Nanobody substitutions against an Actinomycetes methyltransferase domain-containing protein

Target, a methyltransferase domain-containing protein from Actinomycetes: MSEPQRDAQEFWDEFYDGDDRIWSGWVNVHLALIAAGLAPGRALDLGCGEGADAIWLAEKGWQVLAVDVSANALDRARAAARQREVLPHIHFERHDLSDSFPAGRFDLVSAQFLHSPARLERDTVLRRAAEAVAAGGLLLIVDHGAAPPWAGEQAHAHHFAAAEEVLAGLRLDHARWERLRVGTAERDAVGPDGQTATLTDNVILLRRTPNGDVQAAS

Starting nanobody, numbered sequentially along the chain: QVQLQESGGGLVQAGGSLRLSCTTSGFLSGRSAISWFRQAPGEEREFVGAIFLAEGVRDYADSVKGRFTISRDNAKNTFYLQMNSLKTEDTAVYYCAKGSVRSGVIYRPPPDYWGQGTQVTVSS

Predicted complex (target, then binder):
Amino acid sequence: MSEPQRDAQEFWDEFYDGDDRIWSGWVNVHLALIAAGLAPGRALDLGCGEGADAIWLAEKGWQVLAVDVSANALDRARAAARQREVLPHIHFERHDLSDSFPAGRFDLVSAQFLHSPARLERDTVLRRAAEAVAAGGLLLIVDHGAAPPWAGEQAHAHHFAAAEEVLAGLRLDHARWERLRVGTAERDAVGPDGQTATLTDNVILLRRTPNGDVQAAS
Amino acid sequence: QVQLQESGGGLVQAGGSLRLSCTTSGFLSGRSAISWFRQAPGEEREFVGAIFLAEGVRDYADSVKGRFTISRDNAKNTFYLQMNSLKTEDTAVYYCAKGSVRSGVIYRPPPDYWGQGTQVTVSS
């Protein structure tokens, strides 16, 4: 007996249904750390949600393709981008990434906490993310490494794959990819009731070697 | 012109704890990282951990994760390395260092400035 998974768009549109912002509106710290040192180019933001990361990148001079499965999330992200006067620098596309993937090559591909209770073929999506990285470009994947201490028992029972485990599932050619960071990093956070804690994130940062396809004797 | 001074080293029993301090002077931009390194006799200098000042991200060597914690006191321009569950293998001179965050070396920037070092000795 199999149980059907909920449709990803249906789940996330319900999640984003309403007038109030769900997320903090702040860029993810790992993205900020990495991108602040880069000359701007083209970026792909996978699972952009309400647009905080895409808007931040656009404000720093990036041309951004931002994708999410939720039409409601994208509507909020477009409105926020318009308010911040960066909408011309961001193209928003709706994708269920299990079924479709945006076209193009990017200097930065970012997947920040790309998990879903609904159907998400995550390994396939992350392999396509790697394929979308231009020569010399970067792939950034950030996941929770553990539940926050204020999370419920169900969150604490969740298996959090190690960064090395996720990387192995990508099946990347070692000759074409440089490992800049694969492991954990910590950050301070404040929970919903003002609790403070150190959170652990799993971080994968890879560079596609410049001209790597040429070096493979092509 | 950044100056770094470590303190708090000493002798401690295995399983014990010790807290090192790094007092900084001079300008520290948000594009700075404060790092700890260690060097045992006859060994190469080994990365221990870093804190990135603007983002607050902390990165640690695998050998110390879960045992060592970096923190800062904004009011005193001081950074701490809290070392718990110490092992004899942790015996080394510990250095505080400052580096600039750069593309391609994001989590372990090469240091521009070094402190003088403080000895930590863990006895069995």

All structures and changes in binding described here were computed, not measured.

1. R108E reversed the charge of a CDR3 arginine that lay near the target's R181, also positive. The substitution was predicted to weaken binding, and the starting design remained the parent. The candidate could not be placed reliably on the target. Relieving a repulsion would ordinarily help, so the contacts did not explain the loss.

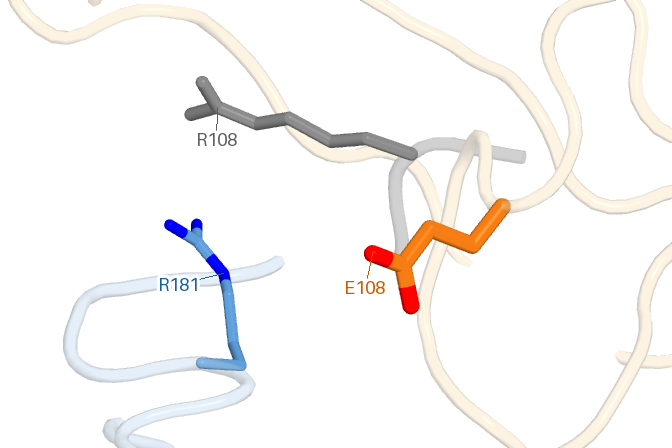
R108E laid onto the parent's pose near target R181, with the old side chain gray, the new one orange and the target blue. Only one of the repeated predictions is pictured each time, with dashes for its possible hydrogen bonds; the text goes by what most predictions agree on, which may be fewer bonds.

2. Y107N replaced a CDR3 tyrosine that hydrogen-bonded to target H30 and lay against L33, I34, R181 and V203. Checked in silico, it looked like a downgrade and was dropped. No dependable binding mode emerged. Asparagine can form hydrogen bonds, but was probably too short and polar to cover this largely hydrophobic patch.

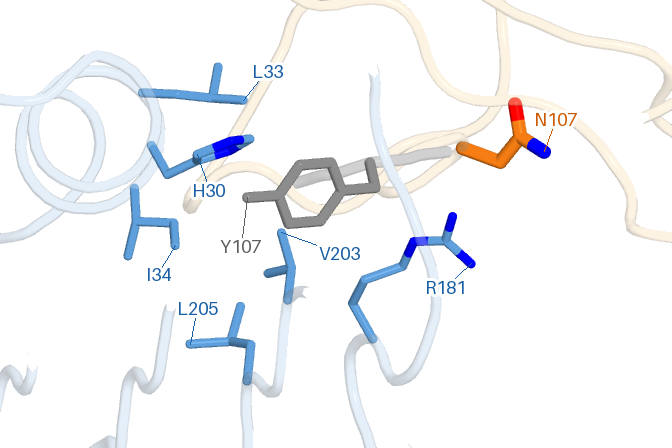
Y107N laid onto the parent's pose among target H30, L33, I34, R181, V203 and L205.

3. G56L added a side chain at a CDR2 position that only grazed target E186 and R187. In this binder, it left predicted binding about the same, and the parent was kept. Leucine stayed just as peripheral, apparently finding little to bury against. Elsewhere, binder S103 gained a backbone hydrogen bond with target G37, while binder R58 lost its hydrogen bond to target T198.

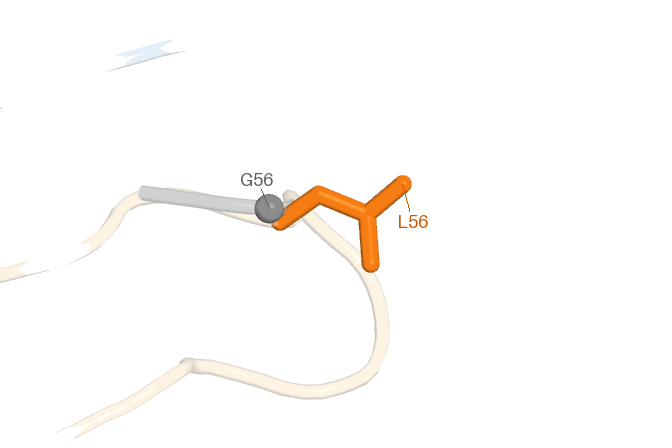
G56L, with no target residue close enough to be drawn.

4. F52V/E55I changed CDR2 where F52 rested on target L33 and E55 on V29, A32 and L33. Modeling suggested that the binder lost much of its affinity, and neither substitution was kept. The candidate's placement was uncertain. Losing the ring, the charge or both could have been responsible.

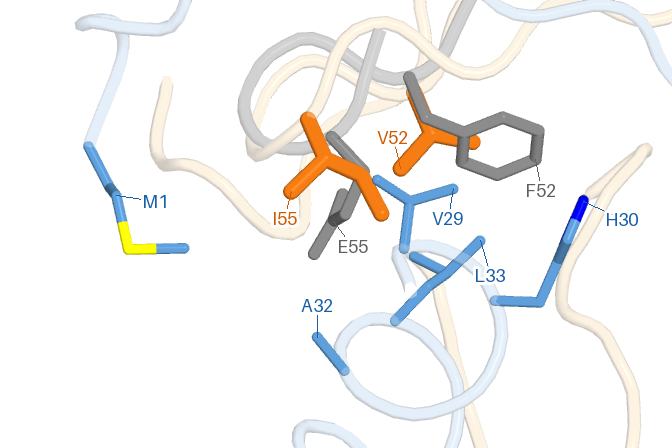
F52V/E55I near target V29, H30, A32 and L33.

5. V57I enlarged a CDR2 residue seated against V29, H30 and L33 on a target helix. It strengthened predicted binding, and this candidate became the parent. Isoleucine touched the same residues, so its extra carbon probably filled the space more snugly while preserving valine's beta-branched shape.

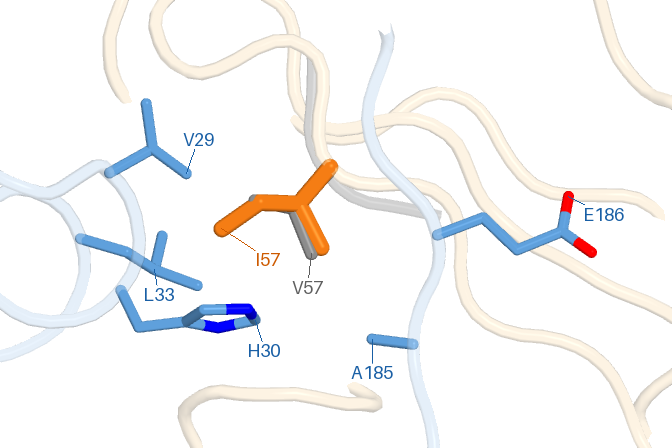
V57I among target V29, H30, L33, A185 and E186.

6. V101W put a bulky ring in place of a CDR3 valine that touched target L33. In silico it looked like a step down, and valine stayed. Tryptophan still reached L33, but binder I106 no longer did, suggesting that the ring crowded a neighbor off the helix.

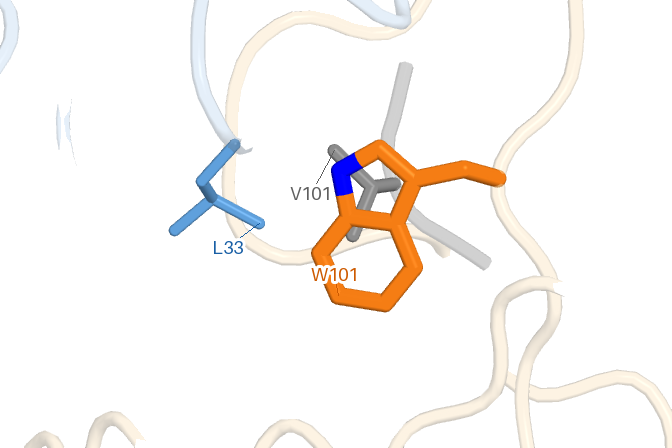
V101W beside target L33.

7. F52Y added a hydroxyl to the CDR2 ring lying on target L33. In this binder, it boosted predicted binding and joined V57I in the parent. Tyrosine kept the L33 contact without gaining a partner, so the contacts did not account for the improvement. The hydroxyl may have suited a partly exposed ring edge.

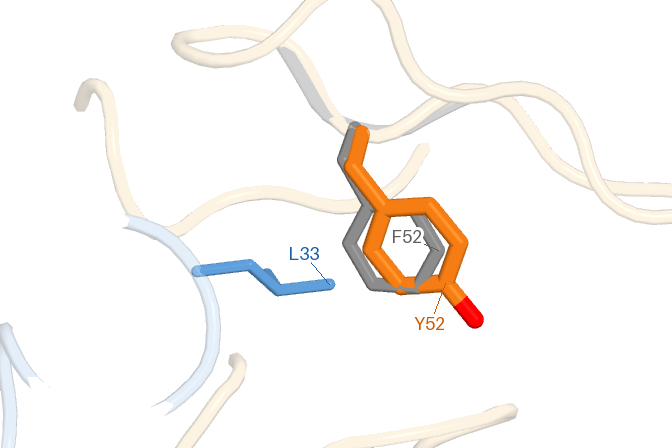
F52Y beside target L33.

8. E55M removed the charge from a CDR2 residue that, in the parent, leaned on target V29 and L33. Modeling suggested a large loss of affinity, and glutamate was retained. Methionine touched V29 but not L33, while binder S103 gained a backbone hydrogen bond with target G37. The charged tip of glutamate may have helped orient the loop in a way that a nonpolar chain could not.

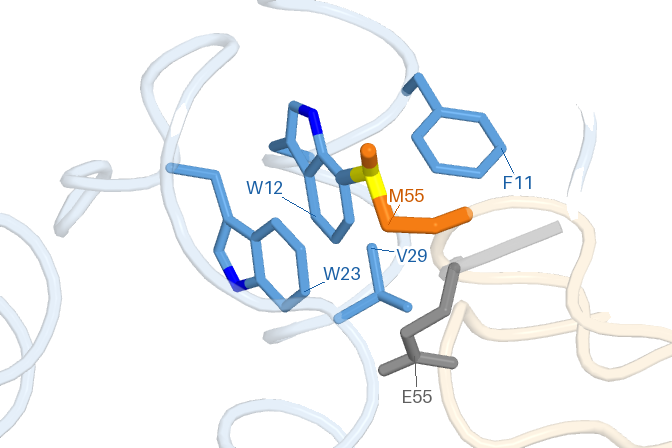
E55M, with the parent laid onto the candidate's pose, near target F11, W12, W23 and V29.

9. Y52V exchanged the CDR2 ring on target L33 for a small branched side chain. It was predicted to weaken binding greatly and was not carried forward. The model found no convincing placement. Since phenylalanine and tyrosine both reached L33, the position probably needed the length and flat face of an aromatic residue.

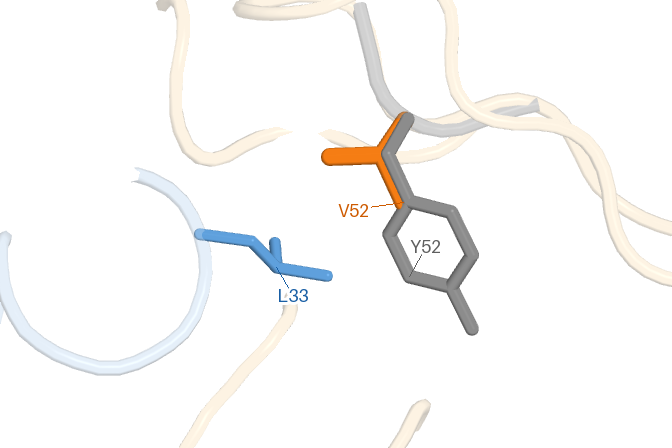
Y52V laid onto the parent's pose beside target L33.

10. E55F placed an aromatic ring where the CDR2 glutamate met target V29 and L33. Checked in silico, it looked like a severe downgrade, and the parent stood. Phenylalanine touched V29, A32 and L33, and binder R31 and S103 gained hydrogen bonds to the backbone of target A36 and G37, respectively. These added contacts did not explain the result, which again hinted at a need for charge or polarity.

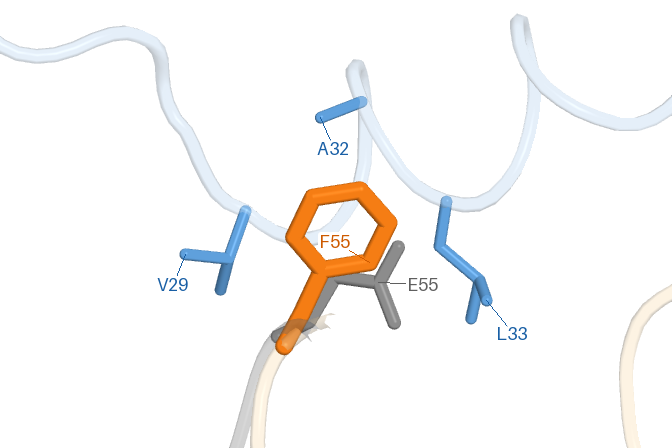
E55F against target V29, A32 and L33.

11. E55V/I57M altered CDR2 residues that both touched target V29 and L33, with I57 also meeting H30. In this binder, the pair sharply reduced predicted binding and was discarded. V55 kept only V29, and M57 lay against target H30 and A185. Their withdrawal from L33 may have mattered, but the cost could not be assigned to either substitution alone.

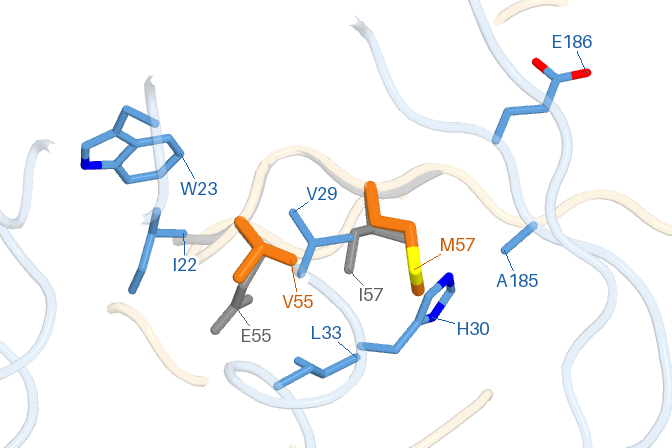
E55V/I57M, with the parent laid onto the candidate's pose, near target V29, H30, L33 and A185.

12. D59G removed the CDR2 aspartate that formed a salt bridge with target R181. Modeling suggested that affinity fell steeply, so aspartate stayed. No reliable pose was obtained. The lost charge pair was the likeliest cause, although glycine may also have loosened the backbone.

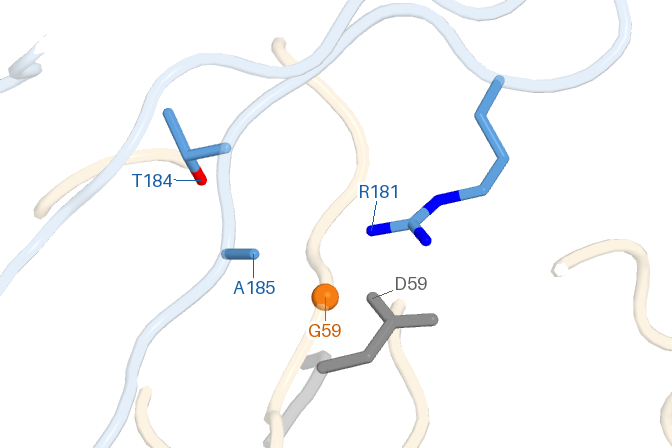
D59G near target R181, T184 and A185.

13. Y107L put an aliphatic residue in place of the CDR3 tyrosine, which in this parent covered target L33, I34, R181 and L205. It greatly weakened predicted binding and was dropped. Leucine retained only R181. Binder V101 also lost target L33, and binder I106 lost L33 and I34. Taken with Y107N, this suggested that the ring both spanned the patch and supported the surrounding loop.

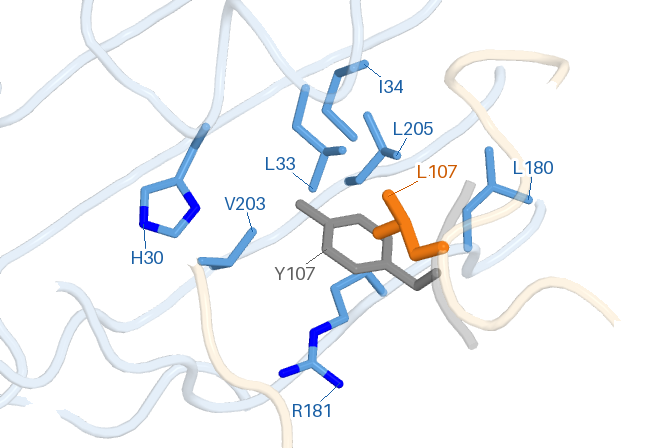
Y107L among target H30, L33, I34, R181, V203 and L205.

14. E55Y introduced a hydroxyl-bearing ring at the CDR2 contact with target V29 and L33. In silico it looked like a downgrade, and the parent was unchanged. Tyrosine touched V29, A32 and L33, and binder R31 gained a hydrogen bond to the backbone of target A36. The loss was milder than with phenylalanine or methionine, perhaps because the hydroxyl restored some of glutamate's polarity.

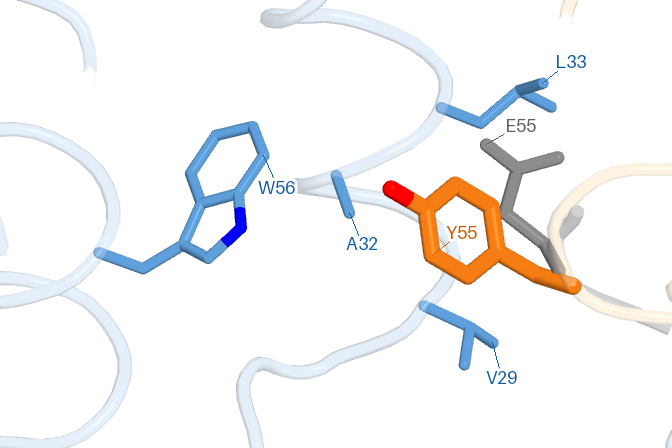
E55Y near target V29, A32, L33 and W56.

15. S103G/G104L changed adjacent CDR3 residues: S103 only brushed target G37, L38 and R207, and G104 had no consistent contact. In this binder, the pair boosted predicted binding, and both entered the parent. G103 remained marginal near G37 and L38, while L104 settled against target L138 and R207. The added nonpolar contact probably helped, and glycine may have let the loop accommodate it, but neither substitution was tried alone.

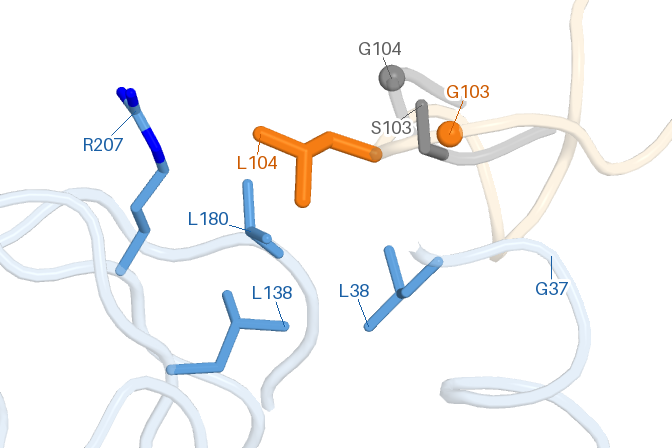
S103G/G104L near target G37, L38, L138, L180 and R207.

16. R31F/I57V replaced a CDR1 arginine that hydrogen-bonded to the backbone of target L33 and touched A36, and shortened the CDR2 isoleucine on V29, H30 and L33. Modeling suggested a large loss of affinity, and the parent was kept. The candidate had no well-defined placement. I57V undid an earlier gain and phenylalanine could not supply arginine's hydrogen bond, so both may have contributed.

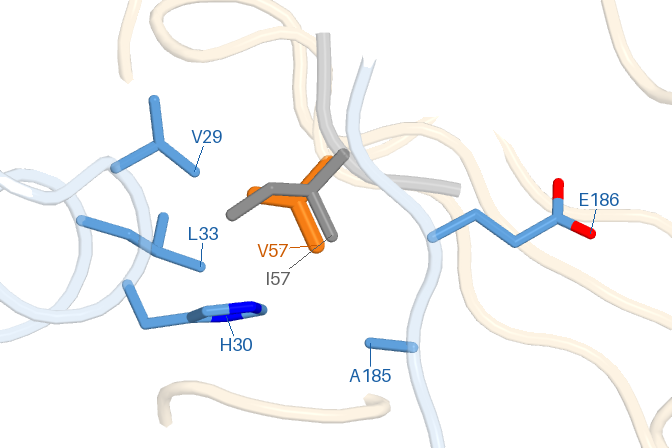
The I57V part of R31F/I57V among target V29, H30, L33, A185 and E186.

The best design carried F52Y/V57I/S103G/G104L. Its interface was modeled with confidence, and it was predicted to bind far better than the starting nanobody.

Final sequence: QVQLQESGGGLVQAGGSLRLSCTTSGFLSGRSAISWFRQAPGEEREFVGAIYLAEGIRDYADSVKGRFTISRDNAKNTFYLQMNSLKTEDTAVYYCAKGSVRGLVIYRPPPDYWGQGTQVTVSS

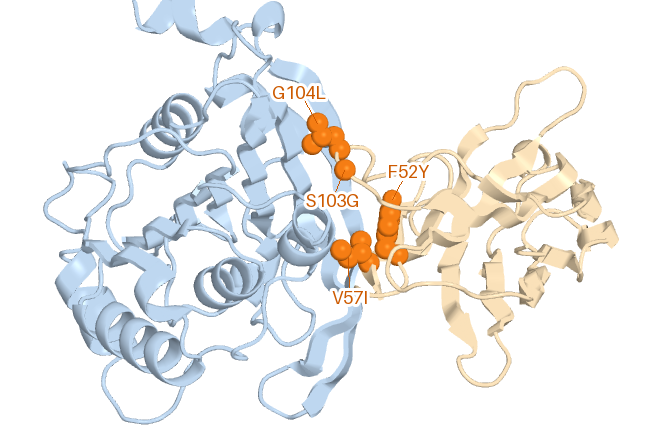
The final complex, with the target pale blue, the binder pale orange and the side chains that differ from the start as orange spheres.

The predictions favored a binder that enclosed the target helix around L33 with closely fitted side chains. In CDR2, that meant an aromatic residue at 52, preferably tyrosine, and isoleucine at 57. In CDR3, it meant a compact valine at 101, with I106 and the ring of Y107 covering target L33 and I34. Leucine at 104, paired with glycine at 103, extended the interface to target L138 and R207.

Around that core, the predictions favored keeping the polar residues, especially binder E55 and the salt bridge from binder D59 to target R181. Binder R31 hydrogen-bonded to the helix backbone, though it was never changed alone. Binder R58 paired with the backbone of target E186 and formed a salt bridge with D188, while framework Y60 and K65 met target E186 and T184, respectively; these positions were not varied.

The changes to avoid, as modeled, were removing the rings at 52 or 107, placing tryptophan at 101, trading E55 for a hydrophobic or aromatic residue, removing the side chain of D59, and making R108 acidic, despite its nearness to target R181.